A minibinder against an integron gene cassette protein

The site on this bacterial integron gene cassette protein poses a problem of mixed chemistry. Nonpolar side chains from helices, strands and loops lie among charged ones, so a binder has to cover the greasy surface without leaving a buried charge unpaired. Every structure here is a prediction, and every outcome is inferred from such structures rather than measured.

Target: MTPERFNEIVGEIKDRFGVESEFEEEIEDIPEGKLSGIIFVTPVGKMKLEFSRTPSVVDSKTIYSKLQGSAGDTEYTYDLDDIKYSMKAYKDENGEWIEVEKTGLF

Starting binder, 68 residues: QEELERLRSMSYREKLELIMRVLTSFKEIIIRVFPPAPGEEPDPDDEEDYETLWSVALHIARSILNSQ

Modelled complex:
């Protein structure tokens, strides 16, 4: 997936469905992480198509100390030159966004 | 909610026609965005993105069928 391909998908959806809104926001605690997409109207209600860009994790370390409270901290190192992209779809169920499962045709 | 009530009032034939329209729309999107490359195997990431779009179409179709 690329930003250009996602933009193409969004354009095709806009041509065929009503668009309620478009969005772009930063992802908390992820440097240069962004989340964007559209909320569109289908015959069965609203759906959301979401595109994320996140830098690849190069290293992760659990900061460990003799004090037990520090054992749960995880430090991440990102490669800001290696960006991962993904696309996810959600359905609106009673005001909550629930991810549509990718189970193939069935 | 208004979409669901509208679906409940549709005949079975009308539901099938709507489903076919939705499936055709997503097929067209997939074909235009992911054109088959001559002699090239698709990127594995393309398969996941293709499945995401198709899963949207299938969700809509199943919801129309299950509307009562």
């Amino acid at each position: 997936m690329t930003p250009e391909r996602f933009n193409e998908i969004v354009g095709e959806i806009k041509d065929r469905f009503g668009v309620e809104s478009e969005f772009e926001e930063e992802i908390e605690d992820i440097p240069e992480g962004k989340l964007s997409g559209i909320i569109f109207v289908t015959p069965v209600g609203k759906m959301k198509l979401e595109f994320s860009r996140t830098p690849s994790v190069v290293d992760s370390k659990t900061i460990y100390s003799k004090l037990q409270g520090s054992a749960g901290d995880t430090e991440y190192t990102y490669d800001l030159d290696d960006i991962k992209y993904s696309m996810k779809a959600y359905k609106d169920e009673n005001g909550e966004w629930i991810e549509v499962e990718k189970t193939g045709l069935f | 909610q208004e979409e669901l009530e509208r679906l409940r009032s549709m005949s079975y034939r009308e539901k099938l026609e709507l489903i076919m329209r939705v499936l055709t729309s997503f097929k067209e999107i997939i074909i235009r965005v992911f054109p088959p490359a001559p002699g090239e195997e698709p990127d594995p990431d393309d398969e996941e993105d293709y499945e995401t779009l198709w899963s949207v179409a299938l969700h809509i179709a199943r919801s129309i069928l299950n509307s009562q």

The binder has three helices. Helix 1 lies near the target's P43 loop, helix 2 meets the target helix bearing E12 and R16, and helix 3 crosses the strands bearing M47 and M87. Swaps are always in the binder, and each mutant is made from the parent, the best design so far.

If F26Y/E28K goes ahead, the parent is predicted to remain the better binder. Y26 rests on target F17 just as F26 does, but K28 puts a positive charge beside target R16, where E28 forms a salt bridge. Repulsion is the likely cost, though the swaps are not tested apart.

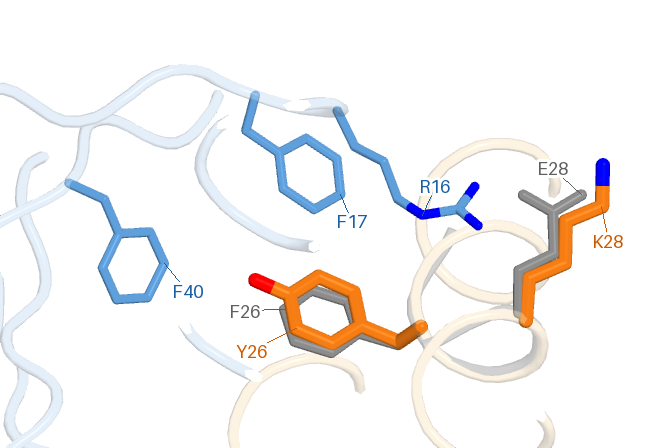
F26Y/E28K near target R16, F17 and F40, with old side chains gray, new ones orange and target residues blue. Here and below, any dashes link polar atoms that lie close in one sampled model; the text goes by what most predictions agree on, which may be fewer bonds.

Per the model, F34I/I64F probably impairs recognition. The loop residue F34 spans target R5 and I9, while the shorter I34 reaches only R5. F64, on helix 3, leans more fully on target V44 than I64 does, yet the pair still loses.

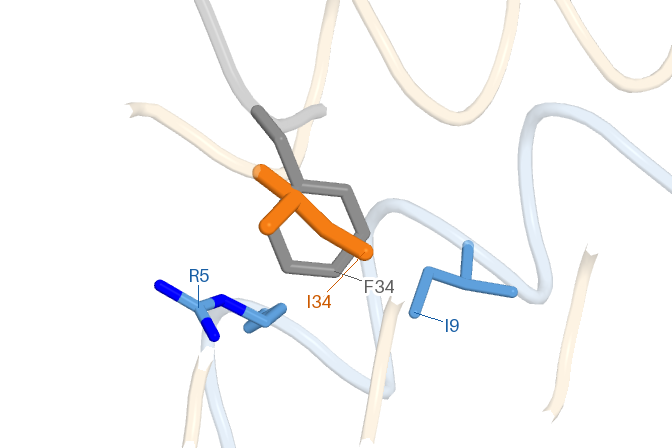
F34I beside target R5 and I9.

Flagging D45N/W54R: predicted binding is probably indistinguishable from the parent's. On helix 3, D45 only grazes target M1 and N45 loses touch, while R54 brushes target T103 instead of L105. Such marginal contacts presumably leave little to lose. The parent stays.

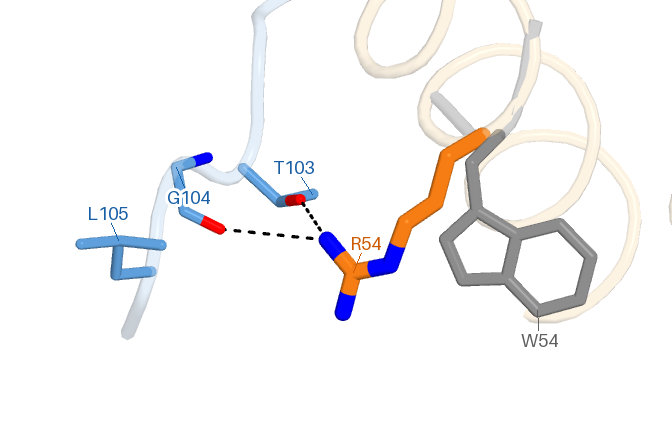
W54R beside target T103, G104 and L105.

The I29T/L58V mutant behaves in the model as a compromised binder. I29, on helix 2, lies against target E12, I13 and R16, whereas the smaller, polar threonine keeps only E12. Neither L58 nor V58 holds a steady contact, so lost packing at 29 is the more visible explanation.

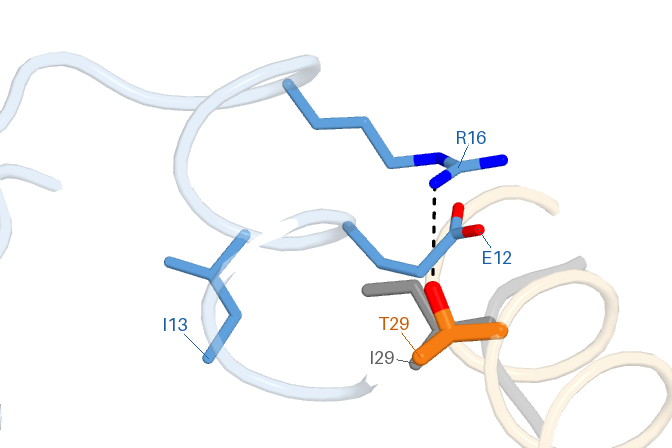
I29T beside target E12, I13 and R16.

With S25A/H59Y, the binder is expected to bind as before. Position 25 on helix 2 only skims the target with either side chain, and Y59 on helix 3 sits against target M47 and K91 as histidine does. Neither swap is kept.

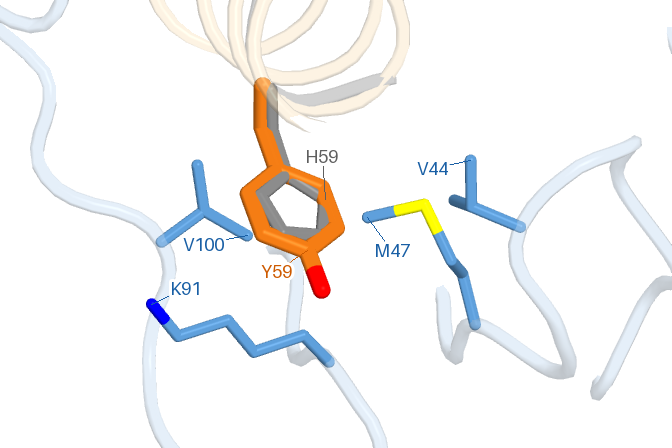
H59Y beside target V44, M47, K91 and V100.

Summary for R32H/I60W: a predicted setback. On helix 2, H32 trades the salt bridge to target E12 for a hydrogen bond. On helix 3, I60 nests against target T42, V44 and M47, but the bulky tryptophan leaves the latter two and reaches F17, F40 and P43. Either weaker charge pairing or a poorer fit could be responsible.

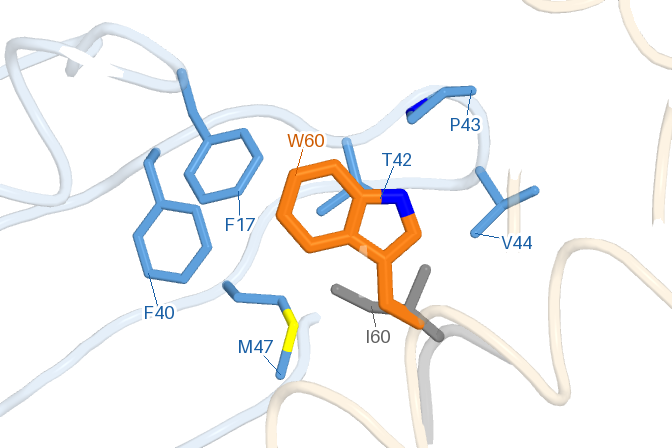
I60W among target F17, F40, T42, P43, V44 and M47.

If I64Q goes ahead, the parent is again predicted to bind better. I64 just brushes target P43 and V44, and glutamine actually sits closer to V44, so local contacts do not explain the result. Farther off, binder E3 leaves target P43 and G45, hinting at a shift in how the helices sit. This lone swap also means that position 64 may have contributed to the F34I/I64F loss.

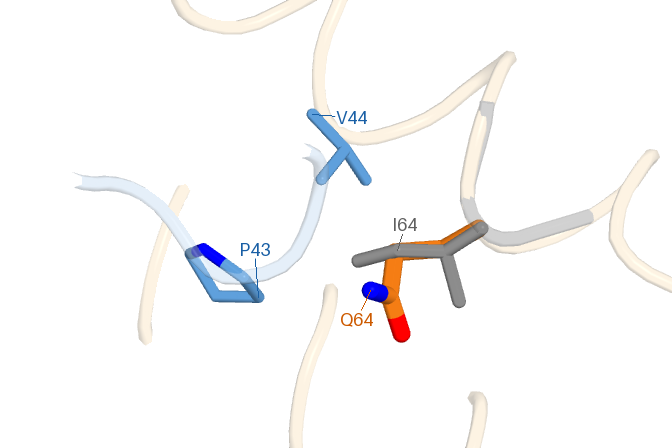
I64Q beside target P43 and V44.

Per the model, E3K/S25P probably weakens recognition. E3, on helix 1, rests on target P43 and G45, while lysine barely reaches that loop. P25 gains contact with target R16 and F17, but proline lacks the backbone NH a helix needs. Distortion of helix 2 would fit binder I29 slipping off target I13 and R16.

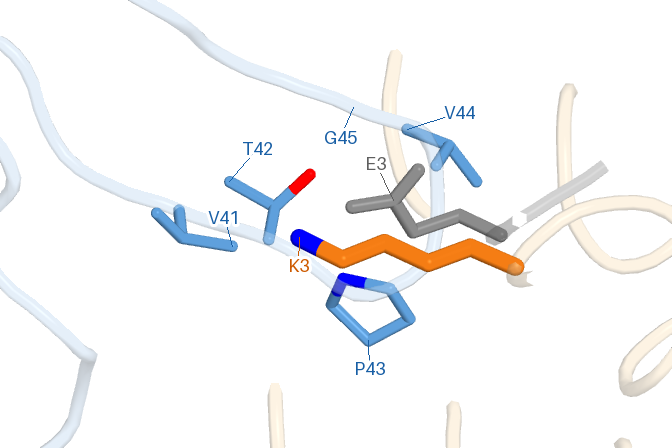
E3K beside the target stretch from V41 to G45.

Flagging L53Y/I64T: probably looser than the parent, by prediction. L53, in the middle of helix 3, fits against target I9, L49 and M87. Tyrosine keeps only I9, perhaps being too large and polar for the spot. T64 barely meets target V44 and may share the blame.

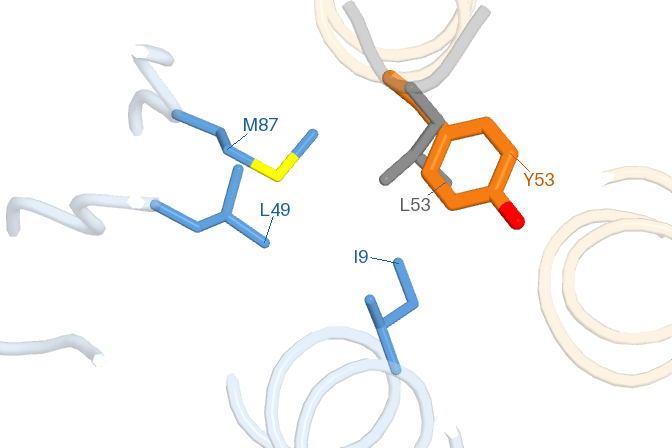
L53Y beside target I9, L49 and M87.

The E51D mutant behaves in the model as an improved binder. E51, on helix 3, only grazes target K102. Aspartate settles against target K102, T103 and F106, and hydrogen bonds to the T103 side chain and the backbone of T103 and G104. The charge is unchanged, so the shorter reach seems to place the carboxylate where this loop can hold it. Binder Y50 also gains contact with target F106. This mutant becomes the parent.

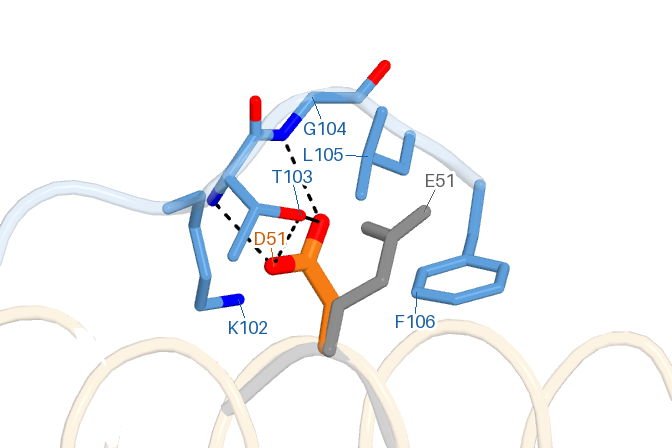
E51D beside the target loop from K102 to F106.

With I31L/H59Y, predicted binding stays about where it was. Position 31 on helix 2 has no steady target contact with either residue, and Y59 again reproduces histidine's contacts with target M47 and K91. The parent is unchanged.

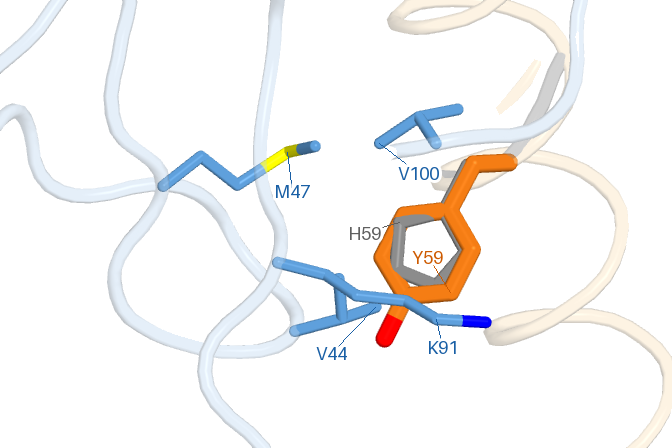
H59Y near target V44, M47, K91 and V100.

Summary for Y50M/H59Y: a predicted improvement. M50 takes over tyrosine's contact with target F106, Y59 keeps target M47 and K91, and binder S55 gains hydrogen bonds to the backbone of target E101 and T103. Since both earlier pairs containing H59Y were neutral, flexible methionine may be what lets the loop settle, but no mutant isolates it. Both swaps carry forward.

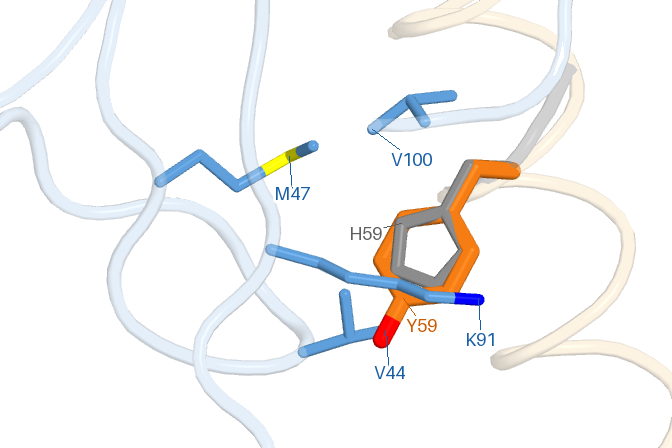
H59Y with target V44, M47, K91 and V100.

If V56E/I64E goes ahead, the parent is predicted to be by far the better binder. V56, on helix 3, rests on target M47, and I64 borders target P43 and V44. The mutant has no reliable modelled placement, so its contacts cannot be read. Stripping water from carboxylates against nonpolar surface is a plausible cost.

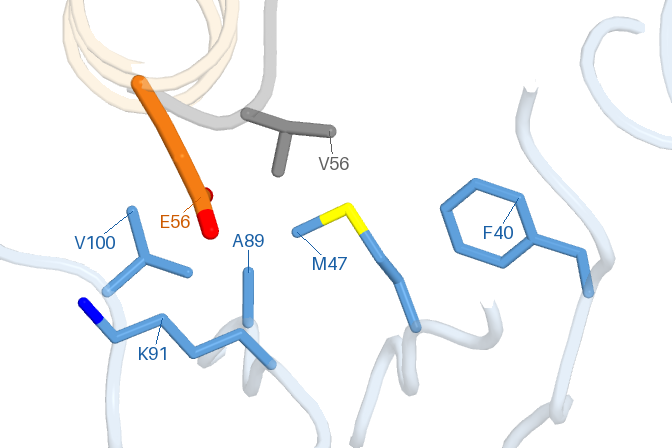
V56E laid onto the parent's pose, near target F40, M47, A89, K91 and V100.

Per the model, D45E probably leaves recognition intact. Either acid only skims target M1, so here the extra methylene apparently matters little. D45 stays.

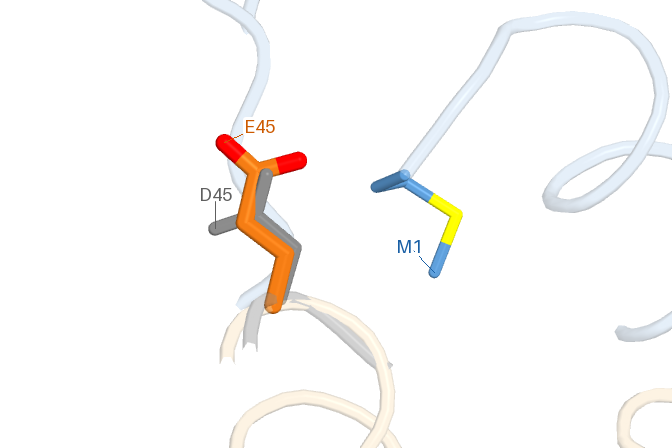
D45E beside target M1.

Flagging L4M/E47K: probably tighter than the parent, by prediction. On helix 1, M4 just reaches target V44, where leucine has no steady contact. On helix 3, K47 lies against target F106 as glutamate does. These small changes do not explain the gain, although lysine might ease repulsion among the binder's neighboring acids. Both swaps enter the parent.

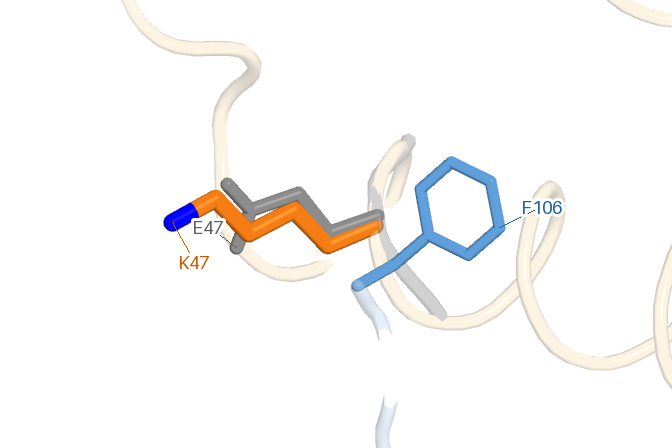
E47K beside target F106.

The M50D/L58N mutant behaves in the model as a severely compromised binder. D50 loses methionine's contact with target F106. L58, which in this parent rests on target T103, becomes an asparagine that only skims the loop. Binder K47 also leaves F106, and D51 loses its packing on K102 and its bond to the T103 backbone. The polar network at 51 seems to need nonpolar support around it.

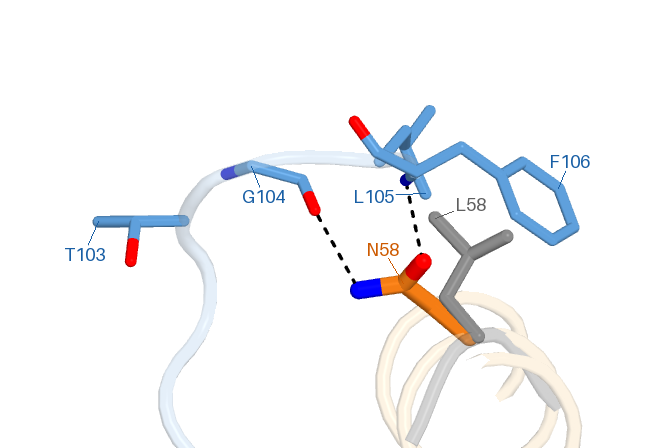
L58N beside target T103, G104, L105 and F106.

With L7V/D43T, the binder is expected to bind about as readily as the parent. V7, on helix 1, sits closer to target P43, and loop position 43 of the binder stays clear of the target. Binder M4 and I64 gain packing on target V44 while S55 loses its backbone hydrogen bonds, changes that may cancel. The parent stays.

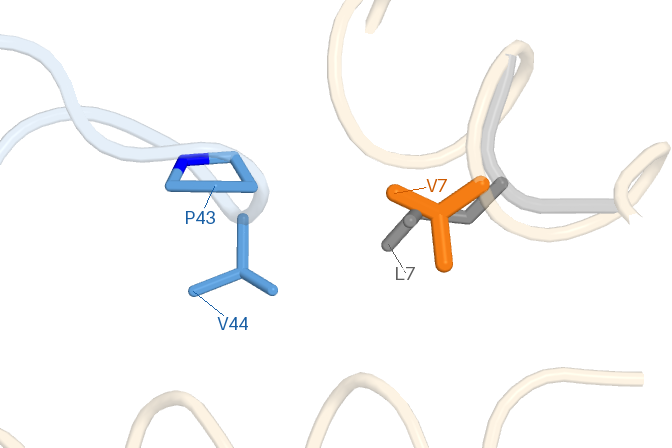
L7V beside target P43 and V44.

The best design overall carries L4M/E47K/Y50M/E51D/H59Y. It is predicted to bind far better than the start, with a confidently modelled interface.

Final binder: QEEMERLRSMSYREKLELIMRVLTSFKEIIIRVFPPAPGEEPDPDDKEDMDTLWSVALYIARSILNSQ

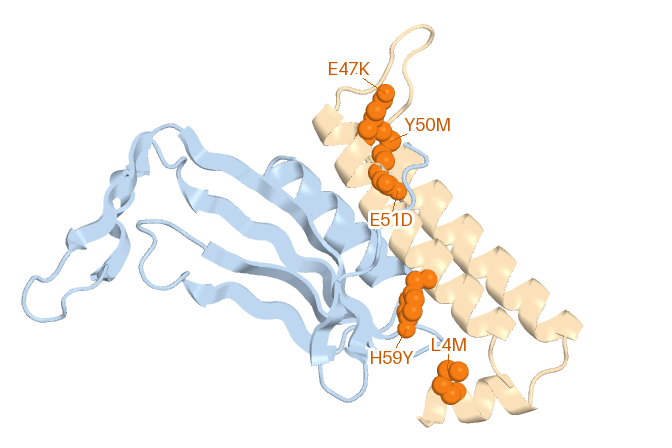
The final complex, target pale blue and binder pale orange, with side chains that differ from the start as orange spheres.

For this target, the predictions favor a nonpolar binder face: L53 against target I9 and M87, V56 and I60 around target M47 and V44, I29 along the target helix, and F34 over target R5 and I9. At the rim they favor keeping binder E28 opposite target R16 and binder R32 opposite target E12. The target's K102 to F106 loop is best served by a short acid at binder position 51, the only gain traced to a single swap, with nonpolar M50 and L58 nearby. Binder position 64 does best as isoleucine, 59 accepts either ring tried, and 45 is tolerant.

The predictions disfavor a like charge facing target R16, proline within helix 2, large aromatics at binder positions 53 and 60, and most strongly the acidic or polar pairs at 56 and 64 or at 50 and 58. These warnings come from paired swaps, so the blame on any one position remains an inference.